Student: What surface does the binder cover on this target, the immunity protein 35 domain-containing protein from Actinomycetes? Here are the sequences.

Target: MAAERYRADSENGDHVADPSARTLTRLIATLDLADNTFVVIQPDDEDPDWFTSVVLLDPHTYEVERRDQRTSEHGKATMTNPATIAHDLTTWMTSRDLPDQPPRPTHFQNTP

Starting minibinder, 84 residues: MDMFNLLREIAKRYGLSSREAHALLRFYFAFREFGYDREYRNSPEAFLRALIAYIEAYPGDPEYFPPSPEEVERILEVLREALQ

A model of the two together, with the target as the first chain:
């Protein structure tokens, strides 16, 4: 009922509410260097706490950015497979929705 | 009003490159992460003025796809023109 909601928005104006991993795979796989190079995924909230984006850098390479202000997570990775990217992002996005998840013992946990 | 879609439409209307459009949206996300857009959600003109001021104060994003000074100038030019 009160479900968390995501929105995916591509450069060319494609918009998908609550994208599945399969739909994300398709959005990522259809990026092209001419006029649709990125897609942004974010919560559909007034005060979003995180976002992620996928940017096509060349025909075989994507840059994936993740940013979460609650945990000070801020990173990027170069990846090549749209389905793998979509599954990684889906896992990451759903972990944002776990309200009792402790701060991760990551490389940035010592000081924000 | 959806300020994300406003900016994407401005980028398209004024012909920003894909790199410039992405940089503009990264500026917006940084601006929004601190809640700055809460006061402006019903005033596109006030939102654009505040975003312009933010970009003028913090024109670089050195970690990812840093816009060149020319790209920042083009983004600001487009935002100012859209404000007119």
């Amino acid at each position: 009922m009160a479900a968390e909601r995501y929105r995916a928005d591509s450069e060319n104006g494609d918009h998908v509410a609550d994208p599945s991993a399969r739909t994300l795979t398709r959005l990522i796989a259809t990026l092209d260097l001419a006029d649709n190079t990125f897609v942004v995924i974010q919560p559909d909230d007034e005060d979003p706490d995180w976002f992620t984006s996928v940017v096509l850098l060349d025909p075989h390479t994507y840059e994936v950015e993740r940013r979460d202000q609650r945990t000070s997570e801020h990173g990027k990775a170069t990846m090549t497979n749209p389905a793998t990217i979509a599954h990684d992002l889906t896992t990451w996005m759903t972990s944002r929705d776990l309200p009792d998840q402790p701060p991760r013992p990551t490389h940035f946990q010592n000081t924000p | 009003m959806d300020m994300f879609n406003l900016l994407r439409e401005i980028a398209k209307r004024y012909g920003l490159s894909s790199r410039e459009a992405h940089a503009l949206l990264r500026f917006y996300f940084a601006f929004r992460e601190f809640g700055y857009d809460r006061e402006y959600r019903n005033s596109p003109e006030a939102f654009l003025r505040a975003l312009i001021a933010y970009i003028e104060a913090y024109p670089g994003d050195p970690e990812y796809f840093p816009p060149s000074p020319e790209e920042v100038e083009r983004i600001l030019e487009v935002l100012r023109e859209a404000l007119q």

Tutor: It covers a face of strands, where the target's F38, V40, F51 and V55 form a hydrophobic patch bordered by charged and polar residues. The binder's second helix lies across it, with the first helix and loops alongside. The structures here are modelled, so every effect on binding is a prediction.

Student: The first round changes the binder with Y64S. What does that do?

Tutor: Y64, in a loop, rests against the target's H74 and K76. With serine, the design ranks about the same. S64 only grazes the target's K76, so the ring seems dispensable. The starting design remains the baseline, the one each round builds on and is compared with.

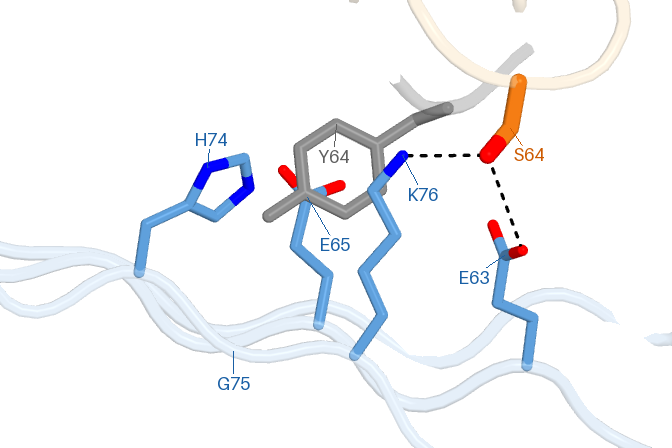
Y64S near the target's H74 and K76, with the old side chain gray, the new one orange and target residues blue. Each close-up shows one of several predicted models, with close polar atoms joined by dashes; a bond that most other predictions lack is treated as absent in the text.

Student: What about S18P+A21S?

Tutor: Both are in the second helix. S18 hydrogen-bonds to the target's E11 and touches T37, while A21 meets the target's F38. The pair ranks lower, and the model cannot place the binder reliably. Proline removes a hydroxyl and can strain a helix, and serine puts polarity against an aromatic ring. Either could be responsible.

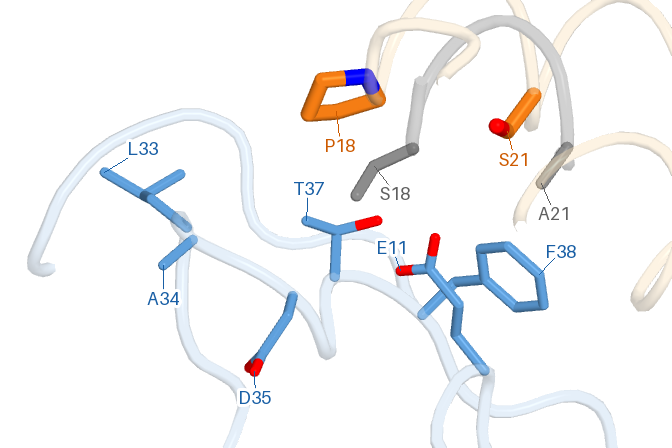
S18P+A21S with the target's E11, T37 and F38.

Student: And F29Y?

Tutor: F29, on the same helix, sits against the target's V40, Q42 and F51. The design is about as likely to bind, by the model. Y29 keeps the target's F51 and hydrogen-bonds to Q42, but loses V40, while the binder's R32 gives up its own bond to that glutamine. The gains and losses may cancel.

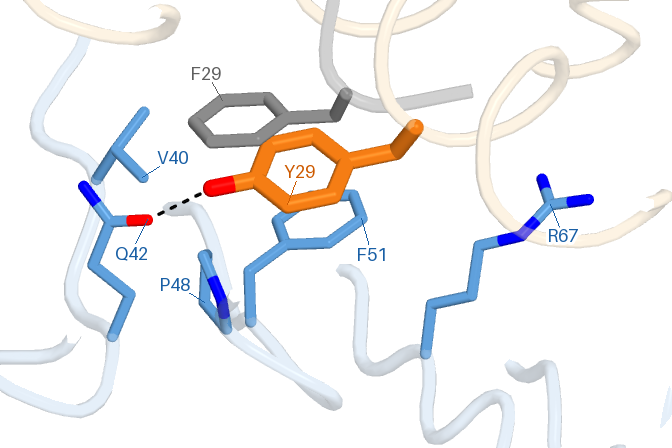
F29Y among the target's V40, Q42 and F51.

Student: How does R26Q+Y64S fare?

Tutor: R26, in the second helix, forms a salt bridge with the target's E65, and Y64 leans on the target's H74 and K76. The modelled interface improves, and this becomes the baseline. Both new side chains hydrogen-bond to the target's E65, which may suit two compact polar partners. Y64S alone made no difference, which points to R26Q or to the combination.

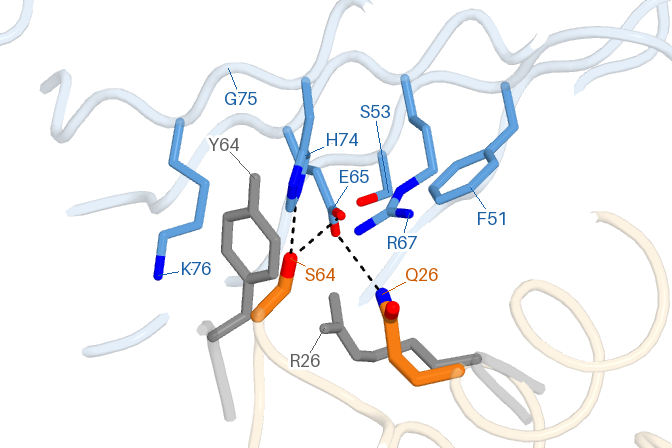
R26Q+Y64S around the target's E65, R67 and H74.

Student: What happens with D37R?

Tutor: D37 is a loop residue with no lasting hold on the target. The ranking hardly moves. Arginine finds no regular partner either, which probably explains the tolerance, although the binder's R38 loses its salt bridge to the target's D47.

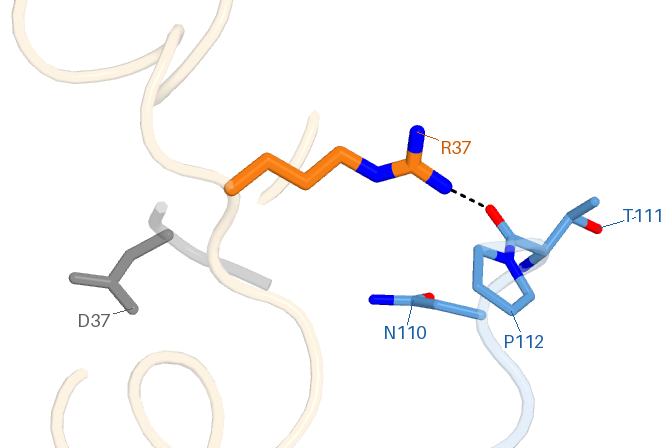
D37R with the target's N110, T111 and P112, the old binder overlaid on the new pose.

Student: And its neighbour, with R38E?

Tutor: The binder's R38 lies against the target's D47 and pairs with its charge. The variant is less likely to bind, by the model. E38 makes no persistent contact. Since the previous round lost that bridge harmlessly, the cost may come from bringing a negative charge toward an acidic loop.

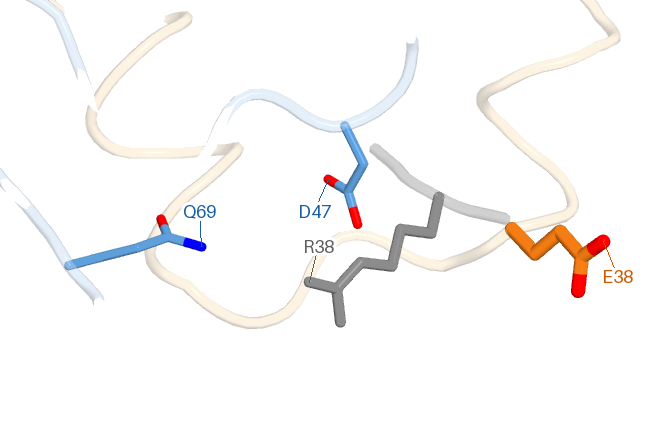
R38E near the target's D47 and Q69.

Student: What does H22L do?

Tutor: H22, in the second helix, contacts the target's F38 and V55. Here the modelled interface deteriorates. Leucine touches the same two residues, so the contacts give little explanation. Perhaps a branched side chain fits there less well than a flat ring.

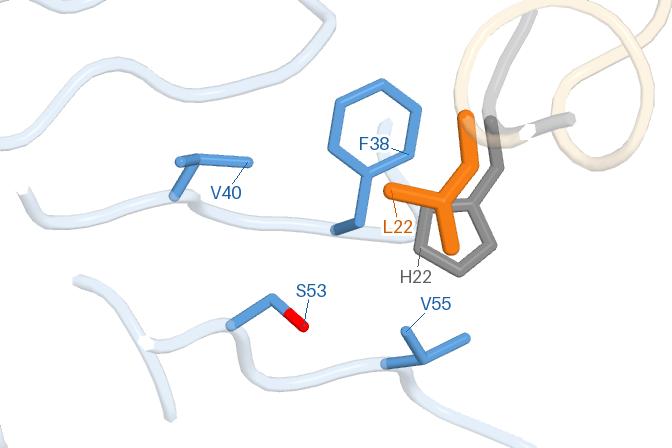
H22L facing the target's F38 and V55.

Student: Next is D2S+S64A.

Tutor: D2, near the binder's N-terminus, makes a salt bridge with the target's R7, and S64 hydrogen-bonds to the target's E65. This design ranks far lower, with no dependable placement on the target. Serine lacks the charge for the first interaction and alanine the hydroxyl for the second. Both losses could matter, and this round cannot separate them.

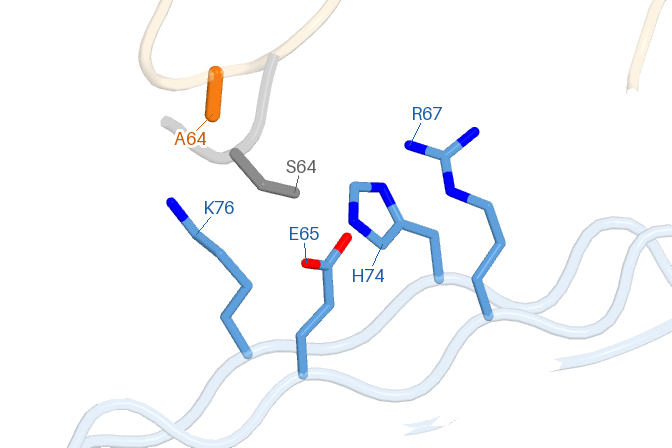
S64A near the target's E65 and H74, the variant overlaid on the earlier design's pose.

Student: What about F4Y?

Tutor: F4, in the first helix, nestles against the target's D9 and V40. Tyrosine makes binding less likely, by the model. It stays by the target's D9 and hydrogen-bonds to its backbone, but leaves V40. Satisfying the hydroxyl may draw the ring away from a more useful hydrophobic contact.

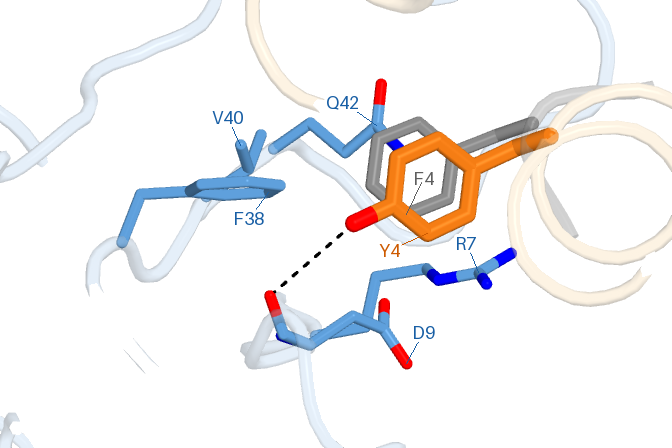
F4Y beside the target's D9 and V40.

Student: And R8H?

Tutor: R8, also in the first helix, forms a salt bridge with the target's D9, hydrogen-bonds to the backbone of S10 and touches E11 and G13. The modelled interface holds level. Histidine lies against the target's E11 and bonds to its backbone, so a shorter polar residue apparently suffices. The baseline keeps arginine.

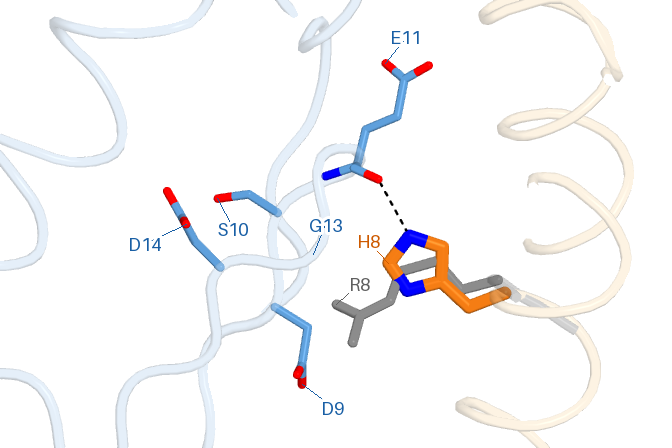
R8H alongside the target's D9, S10, E11 and G13.

Student: How does H22F turn out?

Tutor: It replaces the histidine lying over the target's F38 and V55. The design ranks higher and becomes the baseline. F22 retains both contacts and also reaches the target's S53. Taken with the leucine result, this suggests that hydrophobicity alone is insufficient, and that a broad aromatic ring fills this spot best.

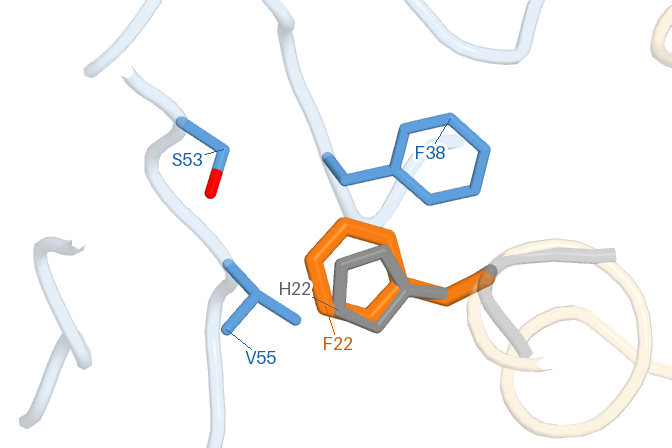
H22F over the target's F38, S53 and V55.

Student: What comes of N5E?

Tutor: N5, in the first helix, only brushes the target's R7 and D9. With glutamate, the modelled interface deteriorates. E5 gains a salt bridge to the target's R7 but also sits close to the negative D9. That repulsion plausibly outweighs the new pairing.

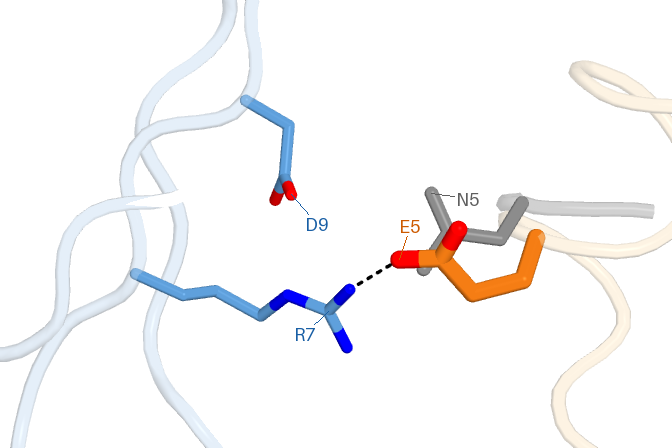
N5E next to the target's R7 and D9.

Student: And D2W?

Tutor: D2 supplies the salt bridge to the target's R7. The variant ranks lower. Tryptophan finds no stable contact, and although the binder's M1 now touches the target's R7 and Q42, that does not appear to compensate. Both designs lacking D2 rank lower, which suggests its negative charge matters.

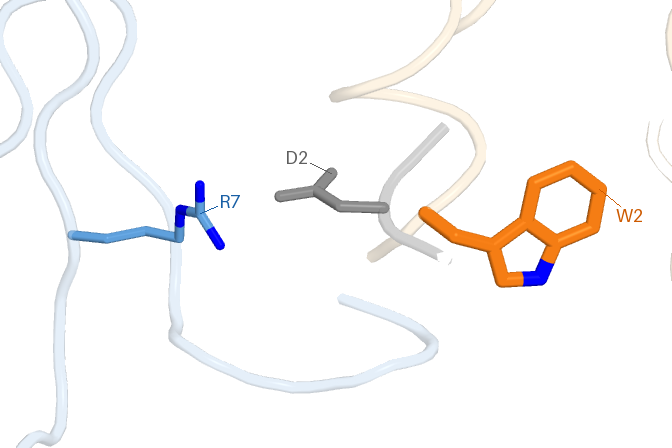
D2W with the target's R7.

Student: What does R8F do?

Tutor: In this baseline, R8 touches the target's E11 and hydrogen-bonds to its backbone. The model makes this variant less likely to bind. F8 contacts the target's S10, E11 and F38, but its ring cannot donate that bond. Arginine and histidine both can, so polar bonding probably counts for more here than extra coverage.

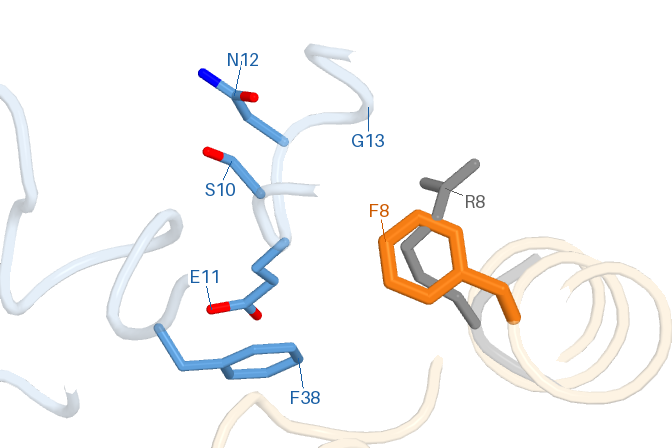
R8F near the target's S10, E11 and F38.

Student: How about L25V+F65R?

Tutor: L25, in the second helix, meets the target's F38, and the binder's loop residue F65 covers the target's V55, L57 and E63. Together the changes rank lower. V25 still reaches the target's F38, but R65 keeps only L57, and the binder's S64 loses its bond to the target's E65. Reduced hydrophobic cover is a likely cause, though valine is also less suited to helices, so neither change can be singled out.

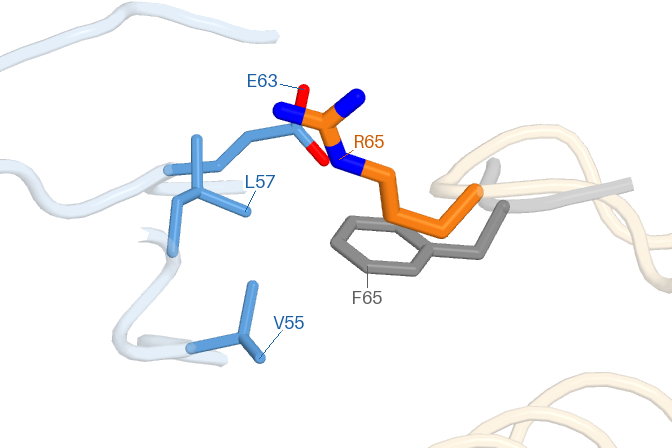
F65R by the target's V55, L57 and E63.

Student: And E39P?

Tutor: The binder's E39 is in a loop and has no sustained contact with the target. The modelled interface improves, so the baseline takes the proline. P39 has no such contact either, leaving the gain unexplained by contacts. It might stiffen the loop carrying the binder's R38 and R41, or help by removing a negative charge from the loop facing the target's D47.

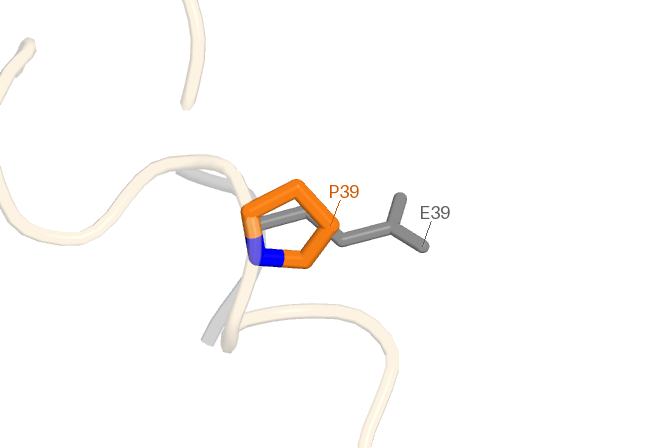
E39P, with no target residue close enough to be drawn.

Student: What happens with D37R+E63K?

Tutor: D37 has no regular partner, while the binder's E63, in another loop, forms a salt bridge with the target's R67 and touches H74. Binding becomes less likely, by the model. R37 only skims the target's D47, D49 and Q69, and K63 holds on to nothing. The lost bridge could contribute, but the pair alone cannot establish that.

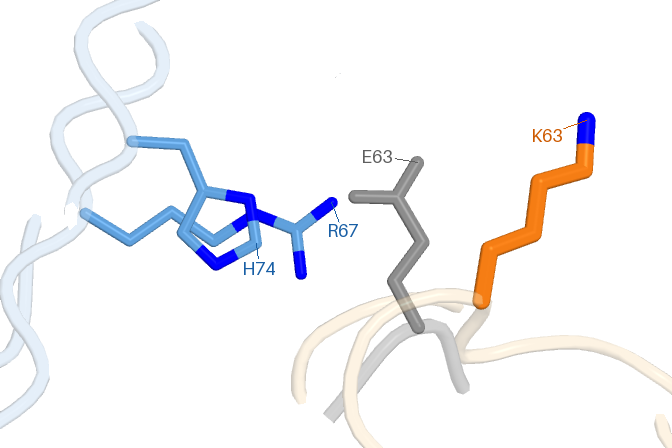
E63K, from D37R+E63K, near the target's R67 and H74.

Student: And E63K by itself?

Tutor: It replaces the same glutamate beside the target's R67 and H74. The design ranks about level with the baseline, which stays. K63 again lacks a lasting contact, while the backbone of the binder's S64 gains a hydrogen bond to the target's K76. The bridge therefore looks expendable. D37R alone was also neutral, though on an earlier baseline, so the pair's cost may arise from combining them.

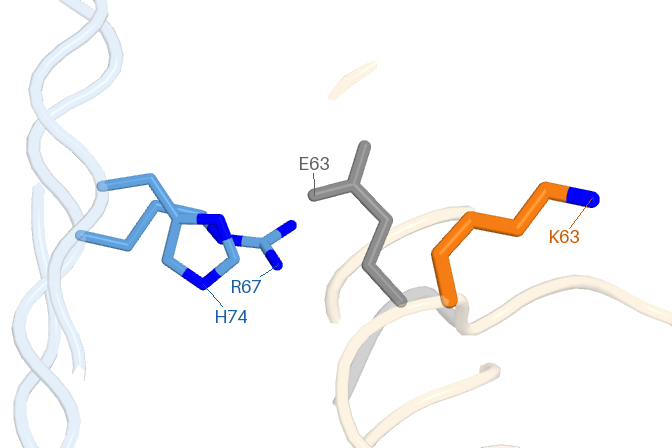
E63K alone, near the target's R67 and H74.

Student: Which design comes out best overall?

Tutor: The one carrying H22F+R26Q+E39P+Y64S. It ranks far higher than the start, and its predicted interface is confident.

Final sequence: MDMFNLLREIAKRYGLSSREAFALLQFYFAFREFGYDRPYRNSPEAFLRALIAYIEAYPGDPESFPPSPEEVERILEVLREALQ

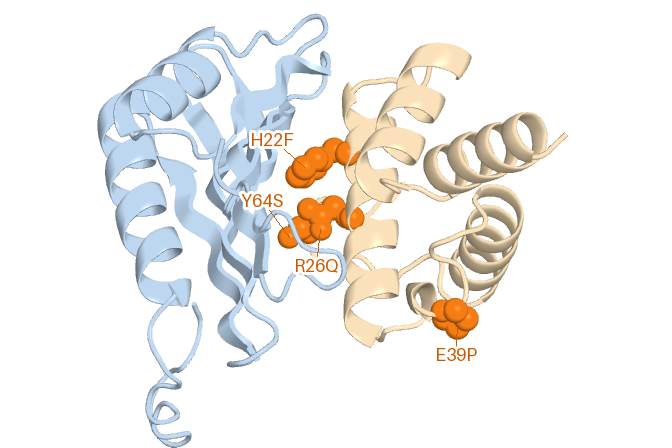
The final complex, with the target pale blue, the binder pale orange and side chains that differ from the start as orange spheres.

Student: So what does this target want from a binder?

Tutor: The predictions favor hydrophobic cover over the target's F38, V40, F51 and V55, supplied by the binder's F4, A21, F22, L25 and F29. Phenylalanine is the best residue tried at binder positions 4 and 22, while 29 also tolerates tyrosine.

Around that patch, they favor matched polar groups: an acid at binder position 2 for the target's R7, a hydrogen-bond donor at 8 for the backbone near E11, and glutamine at 26 with serine at 64 for the target's E65. The binder's R38 and R41 pair with the target's D47, and proline is preferred at binder position 39.

They disfavor acids at binder positions 5 and 38, near the target's own acids, as well as leucine at 22 and phenylalanine at 8. The binder's S18, A21, L25 and F65 seem worth keeping, though they were changed only in pairs. An added salt bridge or wider contact is favored only when it suits the surrounding chemistry.